# Reshaping a minibinder for L-threonylcarbamoyladenylate synthase

The target, L-threonylcarbamoyladenylate synthase from Bacteroidales: MVDRKDIQAAVDTLRKGGVIVYPTDTVWGIGCDATDSAAVRKIFEIKRRADSKALITLLGSVSELERWIDDVPEVAFELIEASVRPVTIVYDRPHGFAPELLAEDGSAAVRVTTEEWSAALCRLFRKPIVSTSANISGAAAPACFNDISSEILDSADYVATSRRDEAPEAKPSSVIKLGHGGLIRIIRE

The starting binder, 65 residues long: MEIFDFTKEELKKLAPKGNRLKLVLEFVFDFANEKSFEKIKKLIEEDISNEEFTKKVEEIRKESQ

Structure prediction before any mutation:
């Protein structure tokens, strides 16, 4: 079971426009309310990034997709169900997202997390949450909590207390772009 | 960066048939190259059992290692 006090403190921080450091289904992330432009700009400043290319948005369940994505393709549900690893899908018609998160073509990268803590966070917050690895841009993504620099931790308004003692593990997500005209593009880094 | 393209129709052929979509996604994420991906694309079109599909995906993986 997740520590509900930890989740609640993170949610309270997100609601105030704050930045959190938190565990996810991939690596420890730094994030904020994805609908809050000012909060998103704080993430860019902390990461020392000029653009949105490394930022994704988390949702806590498949049922949330239709609240934030217009005309979710049926194939997206099949891909999410079939994948045994974290999968990020790029959707054409997001709405309600801070404009800083959108690609040039208006699309947004979204991952539905099934990891218990991050899923509970997303469900309680009921809005999409920005996720990017908890490191300065150009540095290695943290494999565990102890890899996160003090600079990143000090920049956050709340740092989750759960899952800090887990052994190092890094699982990159896979990216699927849902193209116009029925083409589905899988991108492997 | 490597790119592997499917049509919607190809994915629809995989999705309702047991674990085929799962097997193909795992193959693409972990093992595929240009040659082996072409073999997977041809396999998707074959009218074979789920057991045979699984065995042939494994054969393609071993050949490409």
């Amino acid at each position: 079971m997740v520590d509900r006090k930890d989740i609640q403190a993170a949610v309270d921080t997100l609601r105030k426009g704050g930045v959190i450091v938190y565990p996810t289904d991939t690596v420890w992330g730094i994030g904020c309310d994805a609908t809050d432009s000012a909060a998103v700009r704080k993430i860019f400043e902390i990461k020392r990034r000029a653009d949105s290319k490394a930022l994704i948005t988390l949702l806590g369940s498949v049922s949330e997709l239709e609240r934030w994505i217009d005309d979710v393709p049926e194939v997206a549900f099949e891909l999410i169900e079939a994948s045994v690893r974290p999968v990020t899908i790029v959707y054409d018609r997001p709405h309600g997202f801070a404009p800083e998160l959108l690609a040039e073509d208006g699309s947004a990268a979204v991952r539905v997390t099934t990891e218990e803590w991050s899923a509970a966070l997303c469900r309680l917050f009921r809005k999409p949450i920005v996720s990017t690895s908890a490191n300065i841009s150009g540095a290695a993504a943290p494999a565990c909590f102890n890899d996160i620099s003090s600079e990143i931790l000090d920049s956050a308004d709340y740092v989750a207390t759960s899952r800090r003692d887990e052994a190092p593990e890094a699982k990159p997500s896979s990216v699927i772009k849902l193209g116009h005209g029925g083409l589905i593009r899988i991108i492997r880094e | 960066m490597e790119i592997f393209d499917f049509t919607k129709e190809e994915l629809k052929k995989l999705a309702p048939k047991g674990n085929r979509l799962k097997l193909v996604l795992e193959f693409v994420f972990d093992f595929a190259n240009e040659k082996s991906f072409e073999k997977i694309k041809k396999l998707i079109e074959e009218d074979i059992s789920n057991e045979e599909f699984t065995k042939k995906v494994e054969e393609i993986r071993k050949e490409s290692q």

The binder's strand pairs with the target's strand at Gly182 to Arg188, while its helices cover target Val75, Leu79, Ala82 and the loop carrying Val84 and Arg85. Residues numbered above 65 belong to the target; all others named here are the binder's. Every structure and shift in binding comes from computation, not measurement.

## Trial 1: p.Leu11Trp/p.Val28Tyr

Problem: What happens when each helix receives a large aromatic residue?

Solution: Predicted affinity falls sharply. Trp11 keeps leucine's contacts with target Val75 and Ile184 and adds Leu79 and Glu78, while Tyr28 adds hydrogen bonds to the target backbone. However, binder Glu2, Phe4 and Ala15 lose packing, suggesting that the extra bulk displaces other parts of the interface.

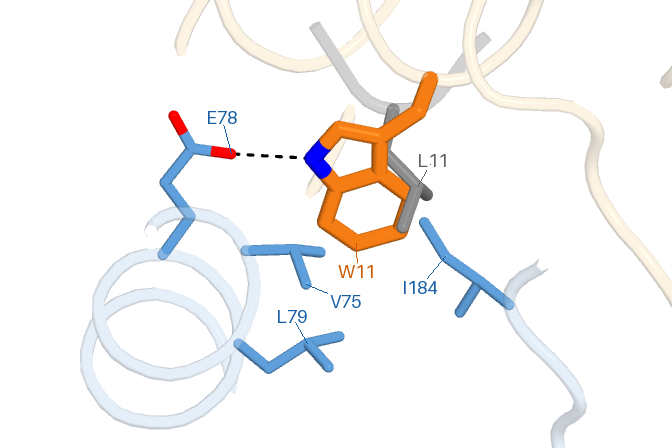
The p.Leu11Trp change, old side chain gray and new orange, with target Val75, Glu78, Leu79 and Ile184 in blue. Here and below, any dashes link polar atoms that lie close in one sampled model; the description keeps to bonds found in a majority of the models.

## Trial 2: p.Met1Ser/p.Ile3Thr/p.Phe6Leu

Problem: How does the binder fare with smaller side chains at its tip and along its strand?

Solution: There is a predicted gain, and all three changes carry forward. Residue 1 shifts from target Ile187 to Glu189, and Thr3 still meets Arg185. Leu6 keeps the backbone hydrogen bond to Ile184 but loses phenylalanine's contact with Ile186. These contacts do not readily explain the gain.

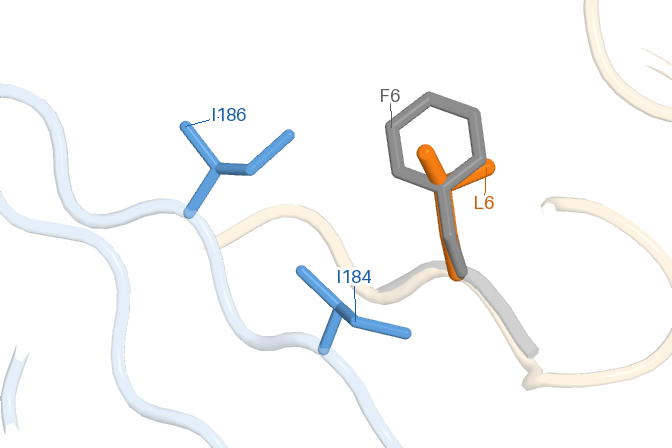
The p.Phe6Leu change beside target Ile184 and Ile186.

## Trial 3: p.Phe4Met/p.Asp5Glu

Problem: What follows from a flexible chain and a longer acid in mid-strand?

Solution: The pair is predicted to destabilize the complex greatly. Met4 still pairs with the backbone of target Ile186, but the ring's packing against Arg188 disappears. Glu5 keeps the Arg185 salt bridge while leaving Leu183. Either change could be responsible.

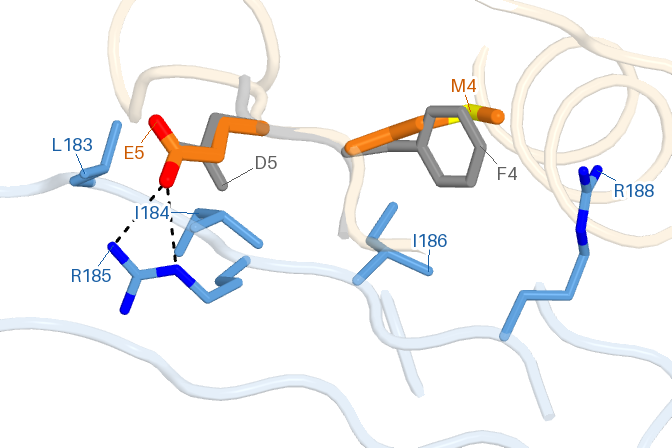
The p.Phe4Met/p.Asp5Glu changes along target Leu183, Arg185, Ile186 and Arg188.

## Trial 4: p.Ala15Ser/p.Glu26Asp

Problem: What about a hydroxyl in the first helix and a shorter acid in the second?

Solution: Predicted affinity is about the same, and neither change is kept. Ser15 hydrogen-bonds to target Glu78, where alanine simply rested. Asp26 only grazes Val84 and Arg85, giving up glutamate's packing on Val84. The effects may cancel, or both may be small.

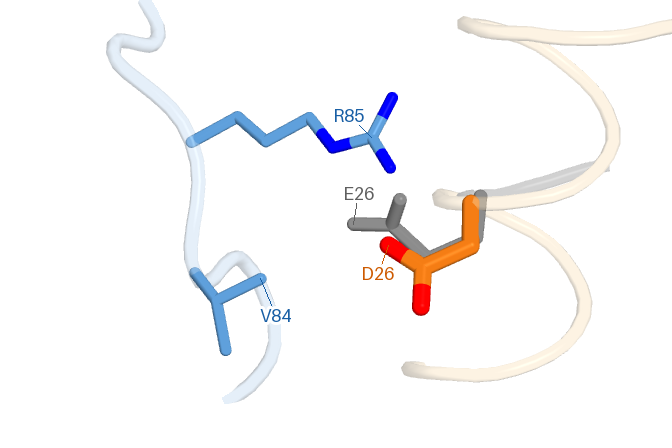
The p.Glu26Asp change near target Val84 and Arg85.

## Trial 5: p.Leu6Ala/p.Lys22Leu

Problem: Suppose strand position 6 shrinks and the second helix loses a charge. What then?

Solution: A large predicted loss results. Ala6 preserves the backbone bond to target Ile184, but Leu22 scarcely reaches Ala82, which lysine leaned against. Poorer filling at either site may outweigh new contacts made by binder Thr3 and Lys8.

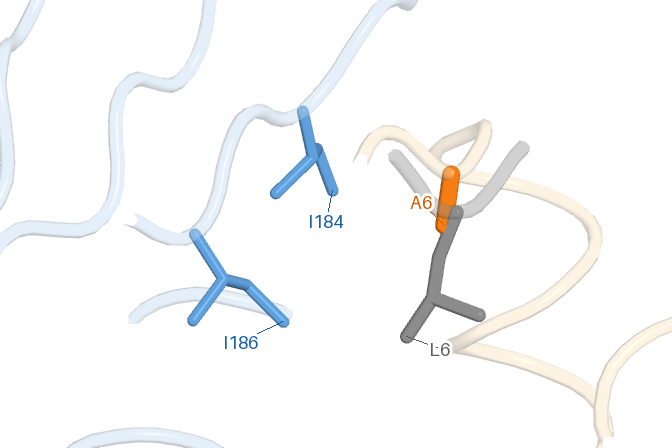
The p.Leu6Ala change with target Ile184 and Ile186.

## Trial 6: p.Glu2Arg/p.Leu6Lys

Problem: How does the strand respond to two positive side chains?

Solution: Predicted affinity falls steeply. No reliable placement emerges for this binder, so its contacts are unknown. Plausibly, Arg2 repels target Arg188, glutamate's salt-bridge partner, or Lys6 puts charge too near hydrophobic Ile184.

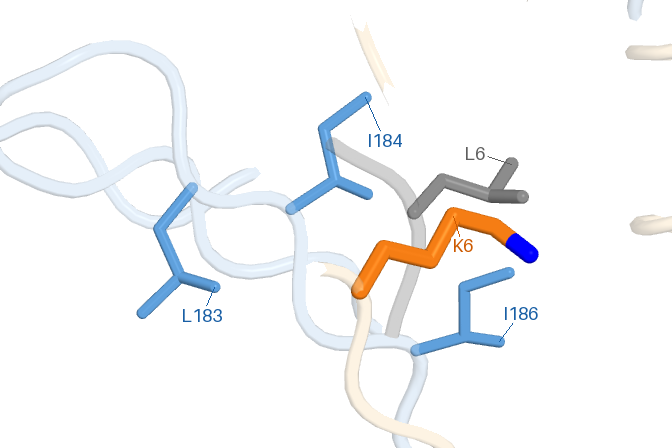
The p.Leu6Lys change with target Leu183, Ile184 and Ile186.

## Trial 7: p.Thr3Trp/p.Leu25Met

Problem: What do a bulky strand residue and an unbranched chain in the second helix bring?

Solution: They bring a predicted loss. Trp3 adds target Ile187 to the existing Arg185 contact, but Met25 retains only Leu79, whereas leucine also touched Ala82 and Ser83. Branched leucine may fit this patch better, though its role is not isolated.

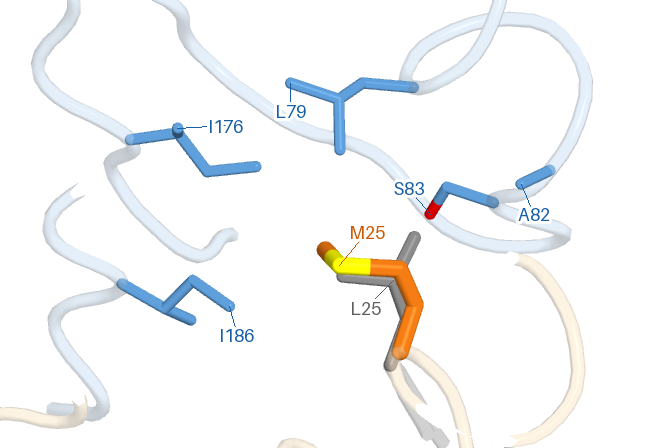
The p.Leu25Met change among target Leu79, Ala82, Ser83, Ile176 and Ile186.

## Trial 8: p.Glu2Leu/p.Thr3Val

Problem: What if the start of the strand turns hydrophobic?

Solution: Predicted affinity holds roughly steady, and the best design so far stays. Leu2 trades the salt bridge with target Arg188 for packing, keeping the backbone bond. Val3 lies against Arg185 like the similarly shaped threonine. The lost salt bridge appears dispensable.

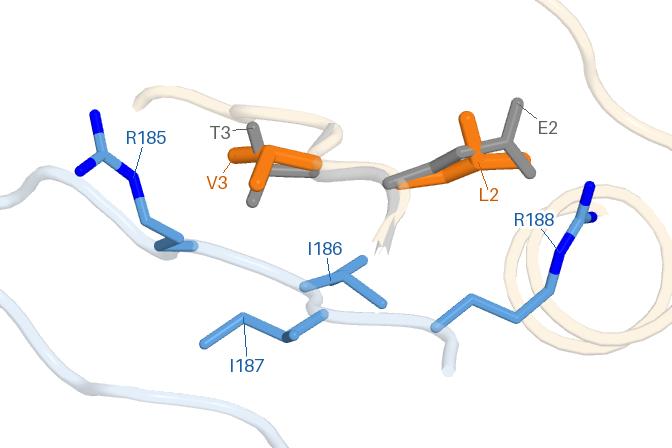
The p.Glu2Leu/p.Thr3Val changes along target Arg185 to Arg188.

## Trial 9: p.Lys22Phe/p.Glu26Leu

Problem: What comes of exchanging two charges on the second helix for hydrophobic groups?

Solution: This is predicted to destabilize the complex. Residue 22 moves from target Ala82 to Val84, while residue 26 leaves Val84 and finds no lasting partner. Binder Thr3 gains Ile187. Removing an acid near target Arg85 may contribute to the loss.

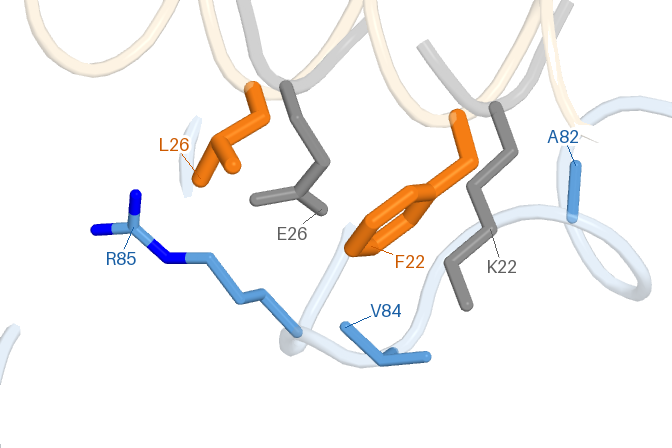
The p.Lys22Phe/p.Glu26Leu changes near target Ala82, Val84 and Arg85.

## Trial 10: p.Asp5Glu/p.Ala32Gly

Problem: How does the longer strand acid fare alongside a loop glycine?

Solution: Predicted affinity falls far below that of the best design so far. The contacts offer no explanation: Glu5 still meets target Leu183 and Arg185, and Gly32's backbone still bonds to Arg188. Both changes add flexibility, which could make the bound shape costlier to hold.

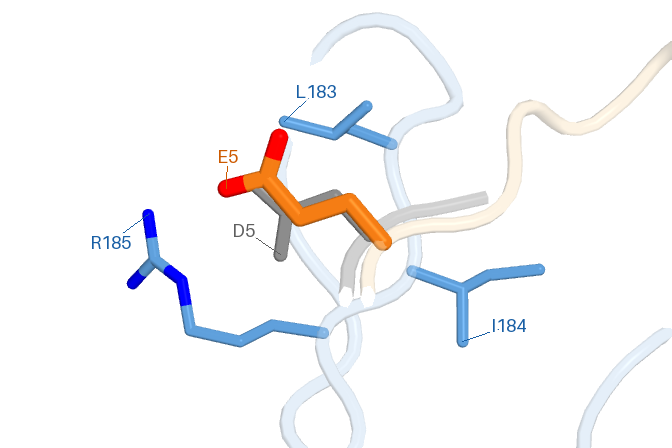
The p.Asp5Glu change beside target Leu183, Ile184 and Arg185.

## Trial 11: p.Lys8Met/p.Ala32Ile

Problem: What is the effect of greasier residues in the first helix and the loop?

Solution: The predicted loss is large. Met8 keeps lysine's contacts with target Gly182 and adds Val75 and Ile184. Ile32 retains the backbone bond to Arg188, but binder Val28 loses its packing on Ile186. Crowding may be the cause.

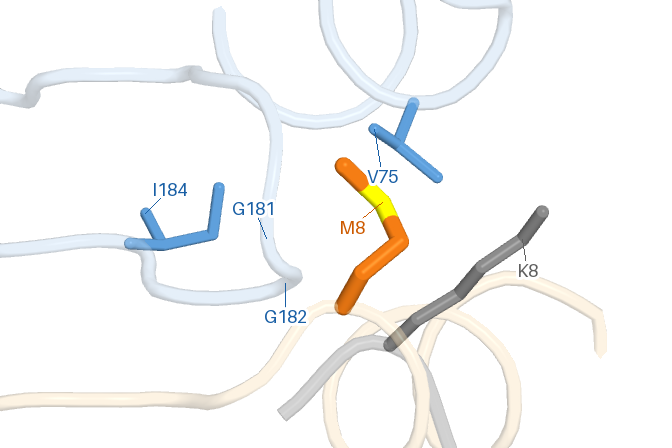
The p.Lys8Met change with target Val75, Gly182 and Ile184.

## Trial 12: p.Glu2Leu/p.Thr3Ser

Problem: What happens when Leu2 has serine as its strand neighbour?

Solution: Predicted affinity falls. Ser3 still touches target Arg185, but Leu2 keeps only its backbone bond to Arg188, and binder Phe4 comes away from that arginine. Only position 3 differs from trial 8, suggesting that a beta-branched residue, which suits strands, matters here.

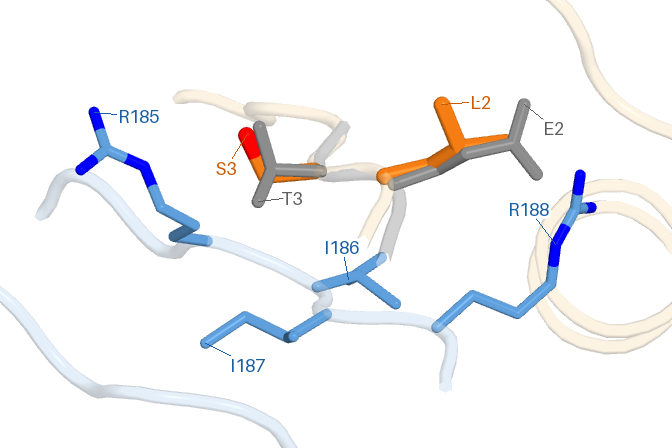
The p.Glu2Leu/p.Thr3Ser changes along target Arg185 to Arg188.

## Trial 13: p.Lys22Leu/p.Phe29Tyr

Problem: How does the second helix take a leucine and a ring hydroxyl?

Solution: Together they are predicted to destabilize the complex severely. Tyr29 keeps target Ser174 but loses Arg85 and Ile186. Residue 22 switches from Ala82 to Val84, and binder Leu25 also leaves Ala82. The hydroxyl may unseat the ring, although Leu22 also featured in trial 5's loss.

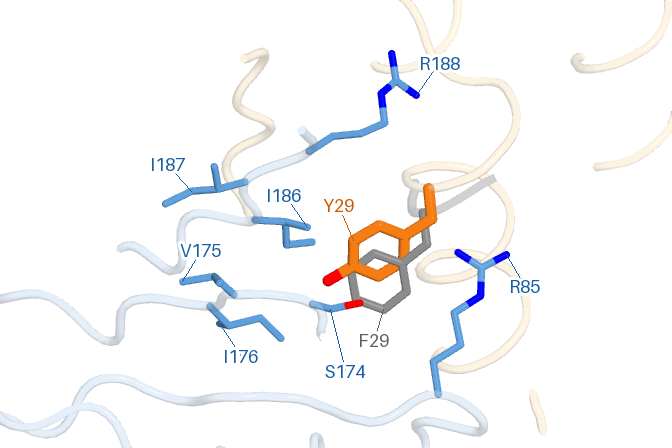
The p.Phe29Tyr change among target Arg85, Ser174, Ile176 and Ile186.

## Trial 14: p.Glu2Leu/p.Leu11Val

Problem: What if Leu2 accompanies a smaller side chain in the first helix?

Solution: Predicted affinity rises, and both changes are kept. Leu2 gives up the salt bridge but retains backbone pairing with target Arg188. Residue 11 shifts from Val75 and Ile184 to Leu79, while binder Leu6 gains Ile186 and Lys8 gains Val75. Valine may let its neighbours settle closer, though it is never tested alone.

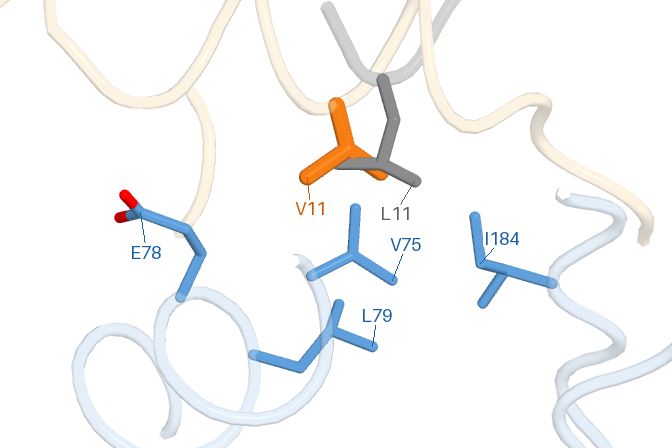
The p.Leu11Val change with target Val75, Glu78, Leu79 and Ile184.

## Trial 15: p.Lys22Arg/p.Val28Ile

Problem: What do two conservative enlargements in the second helix do?

Solution: They are predicted to stabilize the complex, and both are adopted. Arg22 rests on target Val84, as lysine does in the best design so far. Ile28 preserves valine's Ile186 packing and backbone bond to Arg188, while binder Leu25 loses Ser83. The contacts leave the gain unexplained.

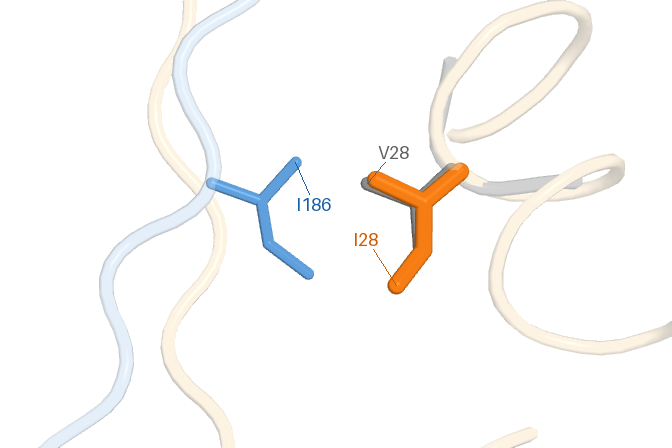
The p.Val28Ile change beside target Ile186.

## The resulting design

The overall best comes from trial 15: SLTFDLTKEEVKKLAPKGNRLRLVLEFIFDFANEKSFEKIKKLIEEDISNEEFTKKVEEIRKESQ

It carries p.Met1Ser/p.Glu2Leu/p.Ile3Thr/p.Phe6Leu/p.Leu11Val/p.Lys22Arg/p.Val28Ile, for a large predicted gain over the start. In its confidently modelled interface, Val11 touches target Val75, Leu79 and Ile184, and both Glu26 and Asp30 form salt bridges with Arg85.

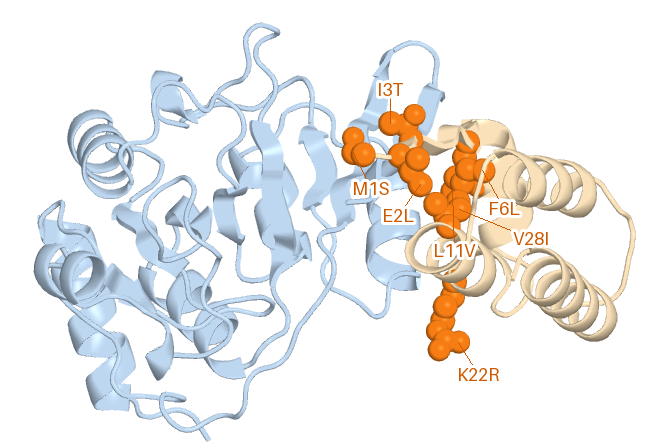
The final complex, target pale blue and binder pale orange, with changed side chains as orange spheres.

## What this target wants

The predictions favor backbone hydrogen bonds from binder positions 2, 4, 6 and 8 to the target strand, with a small beta-branched residue at 3, phenylalanine at 4, leucine at 6 and aspartate at 5 facing target Arg185. In the helices, they favor compact hydrophobic Val11, Leu25 and Ile28, Phe29 against target Ile186, a long positive side chain at 22, and acids near Arg85.

They disfavor designs with large aromatics at 11 and 28, added positive charge on the strand, glutamate at 5, hydrophobic residues at 22, or glycine or isoleucine at 32. Because changes come in groups, most of these preferences remain inferences.